The target is a polymerase nucleotidyl transferase domain-containing protein: MSLKLQVNLQTAKLAEFSRRYGVRELSLFGSVLRGDFRPDSDIDVLVDFEPNAQHSLYDLVRMEEELGALFGRKVDLVEKSGLRNPFRRHEILRTRQVIFAA

The starting binder is a nanobody: QVQLVESGGGMVQPGGSLRLSCAASGFTFDVLSESWVRRAPGKGPEWVSTIYLRGGHKSYADSVKGRFTISRDNAKNTLYLQMNSLKPEDTALYYCARTTLGPSGGISLHWGQGTQVTVSS

Here is the predicted structure of the unmutated complex.
Amino acid sequence: MSLKLQVNLQTAKLAEFSRRYGVRELSLFGSVLRGDFRPDSDIDVLVDFEPNAQHSLYDLVRMEEELGALFGRKVDLVEKSGLRNPFRRHEILRTRQVIFAA
Amino acid sequence: QVQLVESGGGMVQPGGSLRLSCAASGFTFDVLSESWVRRAPGKGPEWVSTIYLRGGHKSYADSVKGRFTISRDNAKNTLYLQMNSLKPEDTALYYCARTTLGPSGGISLHWGQGTQVTVSS
């Protein structure tokens, strides 16, 4: 199996997930990228929803569970709109690594 | 198996300079970030610097800004840390870390064994 095919299969799974929840962008941030990640650390994922997407807190819990199964580690999902501290917001947006974009 | 090997550590007097290297061997993966982390005797790990490969941005801990520079040689797949104006509090085991996105969508983190930096008179 070529590396190209395996990447395409992953992209399809993230695209299907993103369609179901109205997601425009998914990114990694935090200690998973900084190397101070511990064995018990959660993976920080930033979600940016489509402008007119509507979602409940229940949807957010389901999204965390689905991403956790895909990544093999507990996910801490953060909404882009929920980043209110401007210094933290700027650093996250500047350093995030996009893993899916619509 | 993936191996990260740090080198370039040693003993240096305060005010001196060292350049650390981290060479990767093994599989080719989609690399998201590469980092330097240090552990001083009796302390937990302290993040030093990260280069974020999708965007090319760099970040530094406040304690090293202006003194340390992270860089990468893409052709050699090697990460560097240039350390200038070294202080005794920079004494630590320095290790590199790499975060990759695997073909199945799994995230993998890799750490090296580290290289010792000792700053003393």

The site spans the target's N-terminal strand, a helix and loop from V32 to R38, and a stretch from E91 to Q97. At the start, the binder's CDR1 loop meets target L33, CDR2 lies along E91 to Q97, CDR3 reaches L28, V32 and F37, and the framework covers R34 to D36. Numbering runs sequentially along each chain, without an antibody scheme. All structures and effects here come from a prediction model, and real binding may differ.

## Variant 1: position 109

True or false: changing the starting binder from L to W at position 109 alters predicted binding very little. False; it deteriorates sharply. Binder L109 rests against target V32 and F37, and with tryptophan the model finds no reliable pose. The double ring is probably too bulky for this hydrophobic spot.

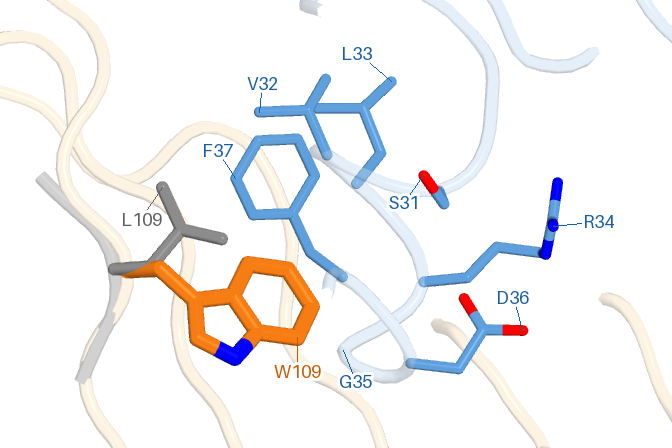
L to W at position 109, with the old side chain gray, the new one orange and target residues, including V32 and F37, blue. Only one of the repeated predictions is pictured each time, with dashes for its possible hydrogen bonds; a bond that most other predictions lack is treated as absent in the text.

## Variant 2: position 59

What is the net effect of S to I at position 59? A loss in predicted binding. Binder S59 hydrogen-bonds to target E91 and R94. Isoleucine has no hydroxyl to offer these charged neighbors, which may be why the variant's placement becomes uncertain.

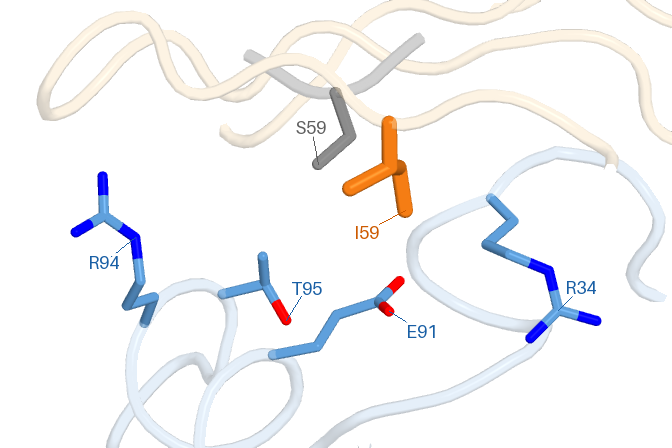
S to I at position 59, near target E91 and R94.

## Variant 3: position 54

Is modelled binding worse or better with R to I at position 54? Much worse. Binder R54 lies against target Q97 and hydrogen-bonds to it and to the backbone of V98. The variant has no convincing pose, perhaps because isoleucine lacks arginine's reach and polar tip.

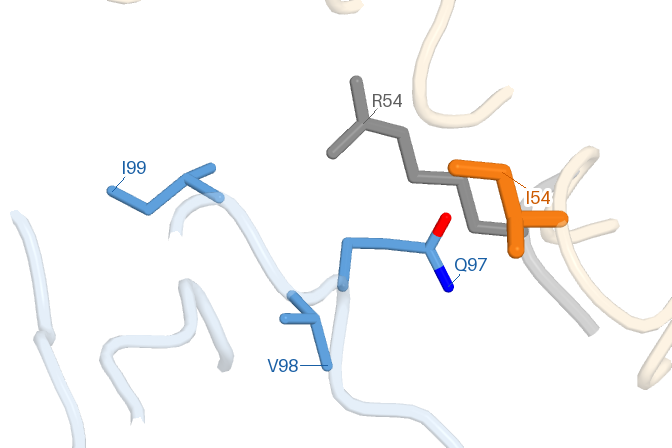
R to I at position 54, beside target Q97, V98 and I99.

## Variant 4: position 104

Is S to R at position 104 likely to harm binding? Yes, it is predicted to. Binder S104 only grazes target Q10, yet arginine leaves the complex in doubt. So faint a contact does little to explain the loss.

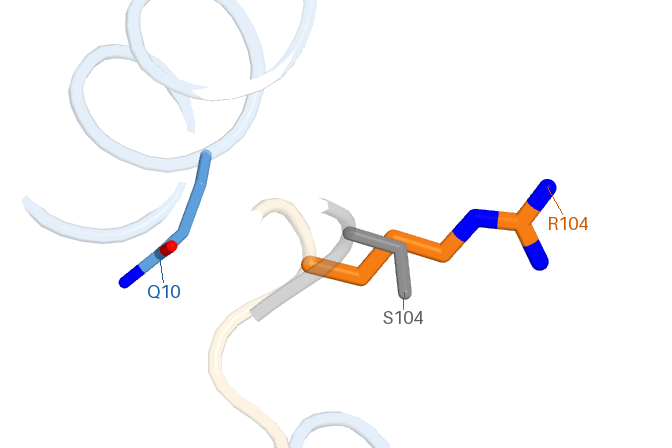
S to R at position 104, with target Q10.

## Variant 5: position 103

Judge P to Y at position 103: does computed binding drop? No, it holds steady. Neither residue keeps a contact with the target, so the aromatic ring appears to add nothing. The starting design remains the current lead.

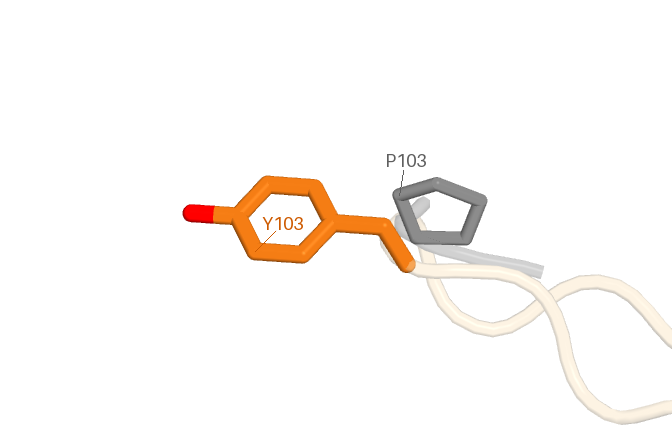
P to Y at position 103, with no target residue close enough to draw.

## Variant 6: position 106

True or false: G to T at position 106 makes little difference to expected binding. False; it improves greatly. Glycine has no lasting contact, whereas threonine settles against target Q6. Being beta-branched, it may also favor an extended backbone alongside the target's strand.

Elsewhere, binder P45 reaches target R38 and binder H57 engages target E91 and T95, while binder S33, S35 and R54 give up some packing. This variant becomes the current lead.

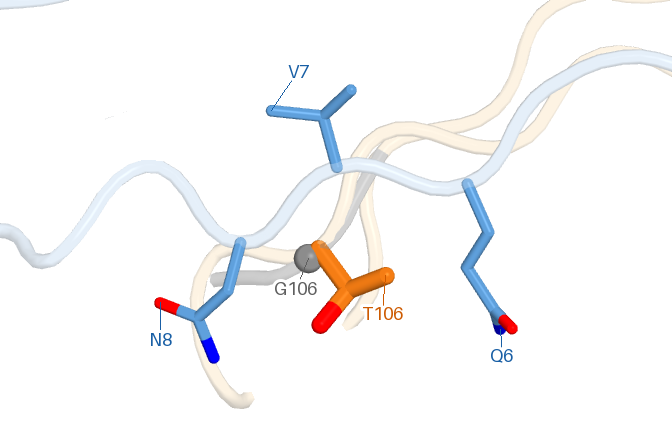
G to T at position 106, alongside target Q6, V7 and N8.

## Variant 7: position 102

What is the net effect when the current lead takes G to S at position 102? A gain in predicted binding. Neither residue touches the target consistently, so contacts do not explain it, though serine may make CDR3 less floppy. The change is carried forward.

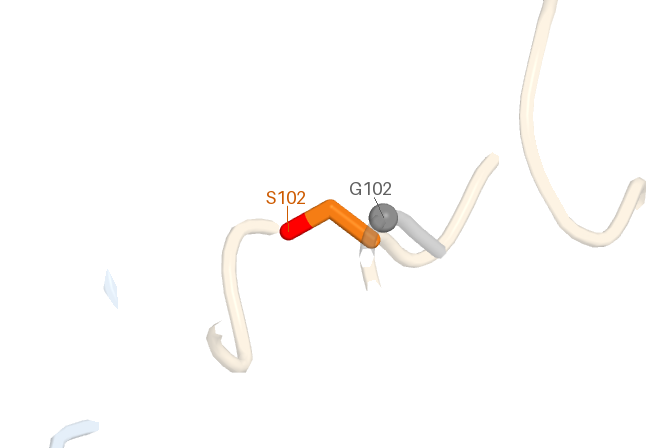
G to S at position 102, with no target residue within drawing range.

## Variant 8: positions 32 and 50

Is binding expected to be worse or better with L to F at position 32 and T to D at position 50? Far worse. Binder L32 nestles against target L33 and Q97, and binder T50 brushes target L33 and R34. The variant cannot be placed reliably. Crowding by the ring or burial of the new charge could be responsible, but the two are not tested separately.

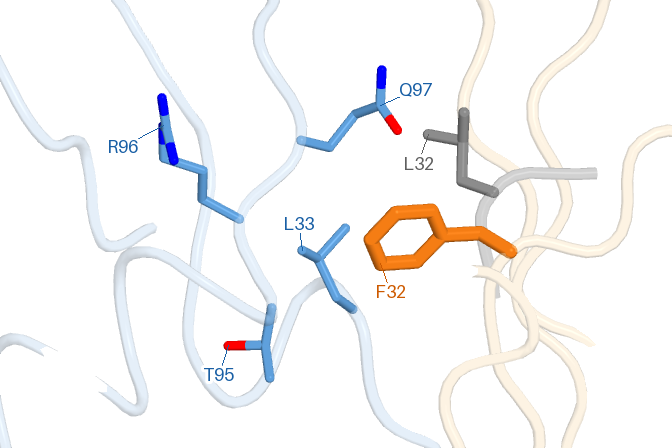
L to F at position 32, near target L33 and Q97.

## Variant 9: positions 97 and 109

Are A to R at position 97 and L to I at position 109 likely to be harmful together? Yes, predicted binding falls steeply. Binder A97 just reaches target G35. Binder L109 now pairs its backbone with target L5 and sits among L5, V32 and F37. No trustworthy pose survives: arginine may lack room, isoleucine may branch too early to fit, or both.

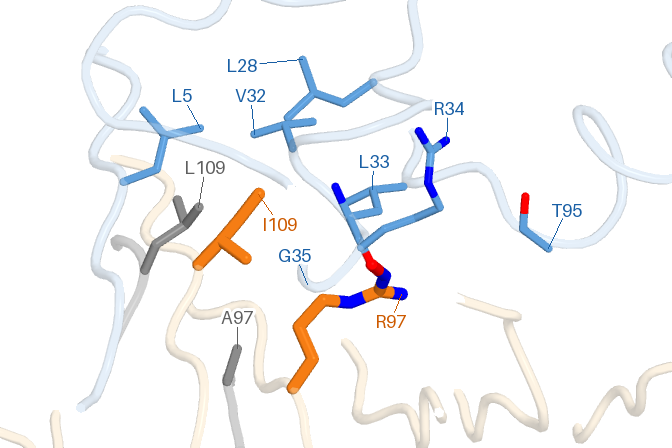
A to R at position 97 and L to I at position 109, with target L5, V32 and G35.

## Variant 10: positions 58 and 107

Judge K to L at position 58 with I to L at position 107: does modelled binding drop? No, it climbs. Binder K58 has no steady contact in the current lead, while the backbone of L58 hydrogen-bonds to target R94. Binder L107 keeps isoleucine's backbone pairing with target V7 and its hydrophobic contact with L9 and L28. Binder V37 also picks up target D36. Neither change can be credited alone, and both join the current lead.

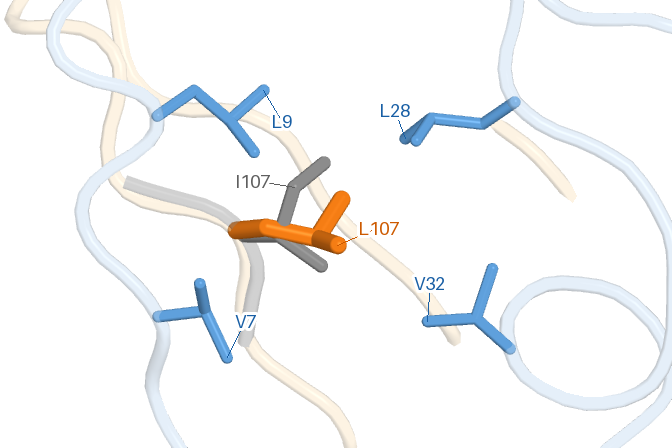
I to L at position 107, among target V7, L9, L28 and V32.

## Variant 11: position 108

True or false: S to T at position 108 changes computed binding very little. True. Threonine preserves serine's hydroxyl and its hydrogen bond to target Q6. Added packing against target K4 and Q6, and between binder W111 and target F37, brings no evident benefit, so serine stays.

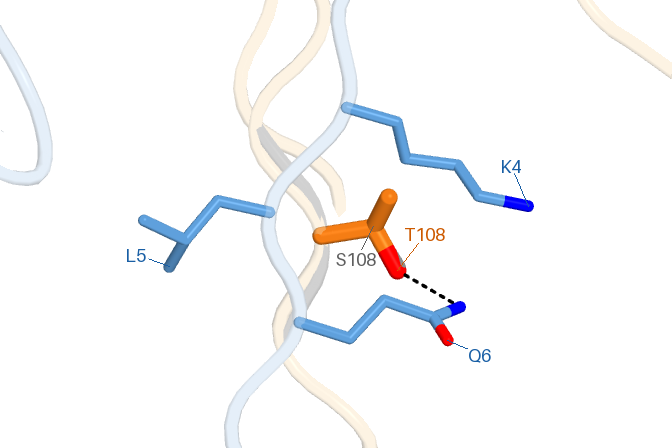
S to T at position 108, beside target K4, L5 and Q6.

## Variant 12: position 57

What is the net effect of H to Y at position 57? Essentially none on predicted binding. Binder H57 leans on target R94 and hydrogen-bonds to its backbone. Tyrosine bonds to target E91 instead and spreads over E91, R94 and T95. The trade seems even, and the current lead keeps histidine.

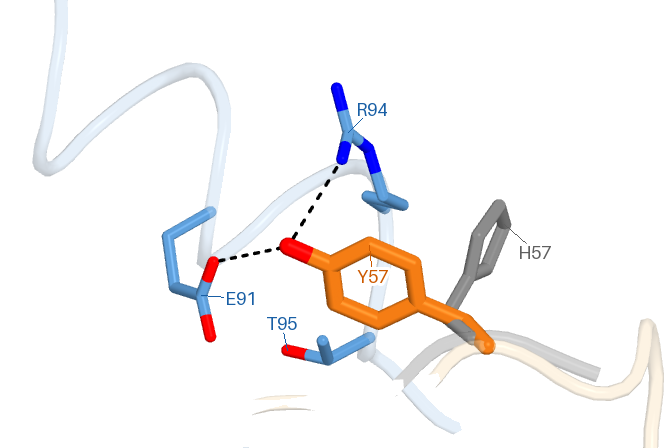
H to Y at position 57, with target E91, R94 and T95.

## Variant 13: position 109

Is modelled binding worse or better with L to Y at position 109? Much worse. Leucine's contacts with target L5, V32 and F37 vanish, and tyrosine finds no stable partner. The binder shifts, and its S35 and Y52 lose their hold around target L33. As with tryptophan, an aromatic ring seems too large.

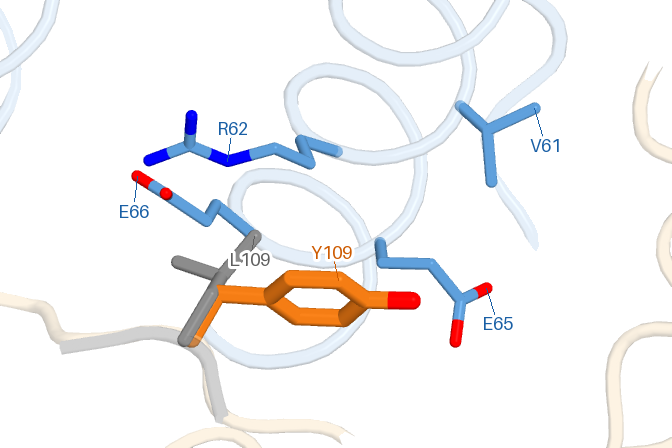
L to Y at position 109, with target V61, R62, E65 and E66.

## Variant 14: position 35

Is S to L at position 35 likely to harm binding? Yes, the predicted harm is severe. Binder S35 hydrogen-bonds to the backbone of target L33 and R34. Leucine's larger, nonpolar side chain cannot do that, which plausibly explains why no dependable pose emerges.

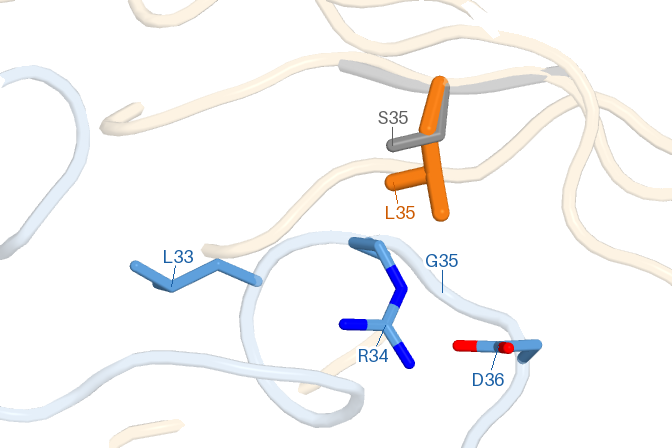
S to L at position 35, next to target L33 through D36.

## Variant 15: position 109

Judge L to D at position 109: does expected binding drop? Yes, steeply. Leucine covers target V32 and F37, whereas the aspartate variant has no settled placement. Burying a charge against those oily side chains is probably too costly.

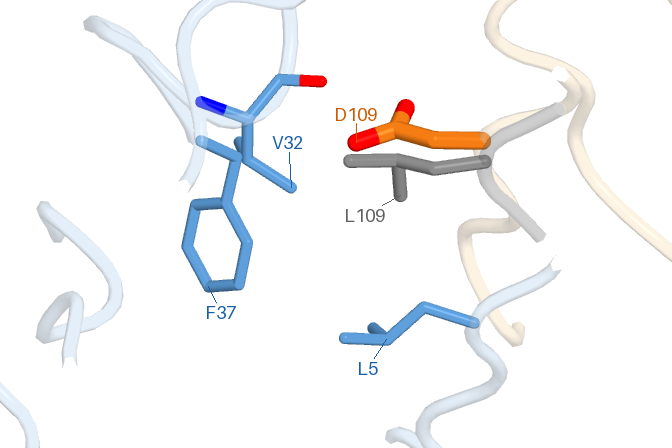
L to D at position 109, with target L5, V32 and F37.

## Variant 16: position 33

True or false: S to I at position 33 hardly affects predicted binding. False; it deteriorates greatly. Isoleucine touches target L33 but gives up serine's hydrogen bond to that residue's backbone. Binder L32, S35 and Y52 also lose contacts with target L33, suggesting that the extra bulk pushes its neighbors away.

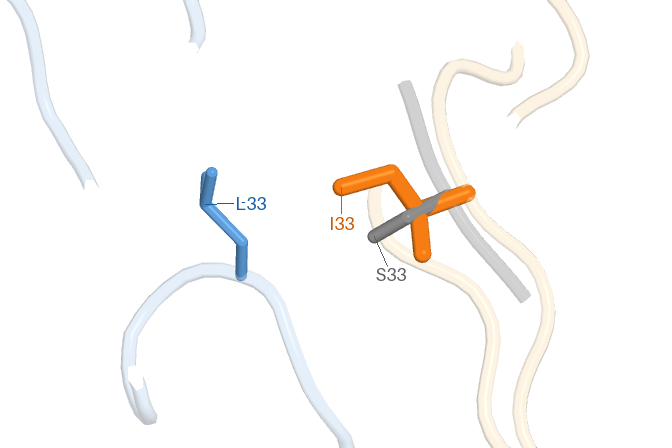
S to I at position 33, beside target L33.

## Variant 17: position 106

What is the net effect of T to G at position 106? A large loss in computed binding. The contact with target Q6 goes, and glycine merely skims V7. Binder V37 and W111 lose some packing, and contacts regained by binder R54 and T99 do not compensate. Threonine evidently still matters alongside the later changes, and it stays.

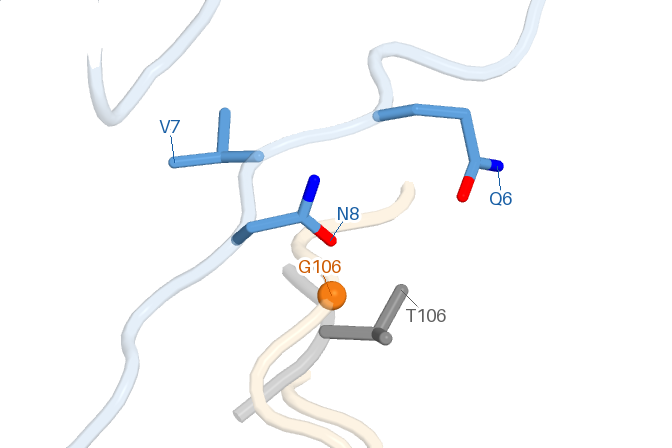
T to G at position 106, alongside target Q6, V7 and N8.

## Variant 18: position 99

Is predicted binding worse or better with T to L at position 99? Worse. Threonine's hydrogen bond to the backbone of target V32 gives way to nonpolar contact with V32 and L33, while binder L32 and S35 lose contacts with target L33. A small polar side chain seems to suit this spot better.

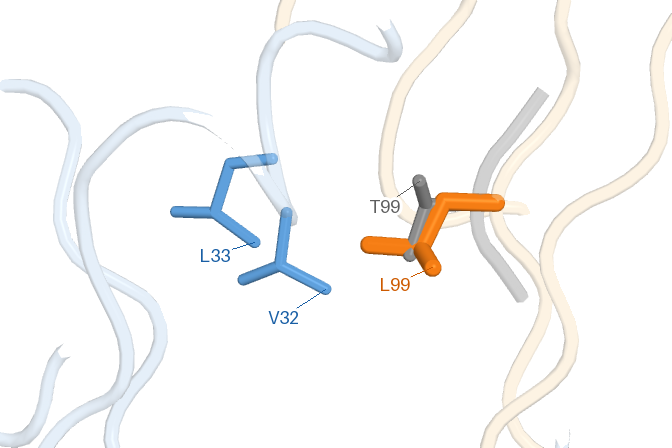
T to L at position 99, near target V32 and L33.

## What this target wants

The best design is variant 10, with a confidently modelled interface and far better predicted binding than the start. It carries K to L at position 58, G to S at position 102, G to T at position 106 and I to L at position 107.

Its sequence is: QVQLVESGGGMVQPGGSLRLSCAASGFTFDVLSESWVRRAPGKGPEWVSTIYLRGGHLSYADSVKGRFTISRDNAKNTLYLQMNSLKPEDTALYYCARTTLSPSGTLSLHWGQGTQVTVSS

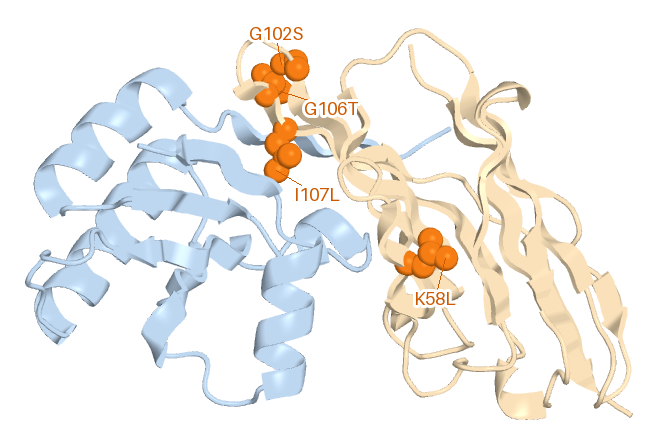
The whole final complex, with the target pale blue, the binder pale orange and side chains that differ from the start as orange spheres.

The predictions favor a binder that lies along the target's N-terminal strand, with binder G105, L107, L109 and W111 pairing backbone to backbone with target L9, V7, L5 and L3. Within that stretch they favor threonine at 106 against target Q6, an aliphatic side chain at 107 against L9 and L28, and leucine at 109 against V32 and F37. Serine and threonine serve about equally at 108. Nearby, serine is preferred to glycine at 102, while the leucines at 58 and 107 are supported only as a pair.

The target's backbone from V32 to R34 appears to want small hydroxyl-bearing partners, supplied by binder S33, S35 and T99. Near target E91 and R94, the model favors serine at binder position 59 and accepts histidine or tyrosine at 57.

The predictions argue against aromatic rings or aspartate at 109, glycine at 106, arginine at 104, and aliphatic replacements for the polar residues at 33, 35, 54, 59 and 99. On this surface, added hydrophobic bulk is not expected to repay a lost hydrogen bond.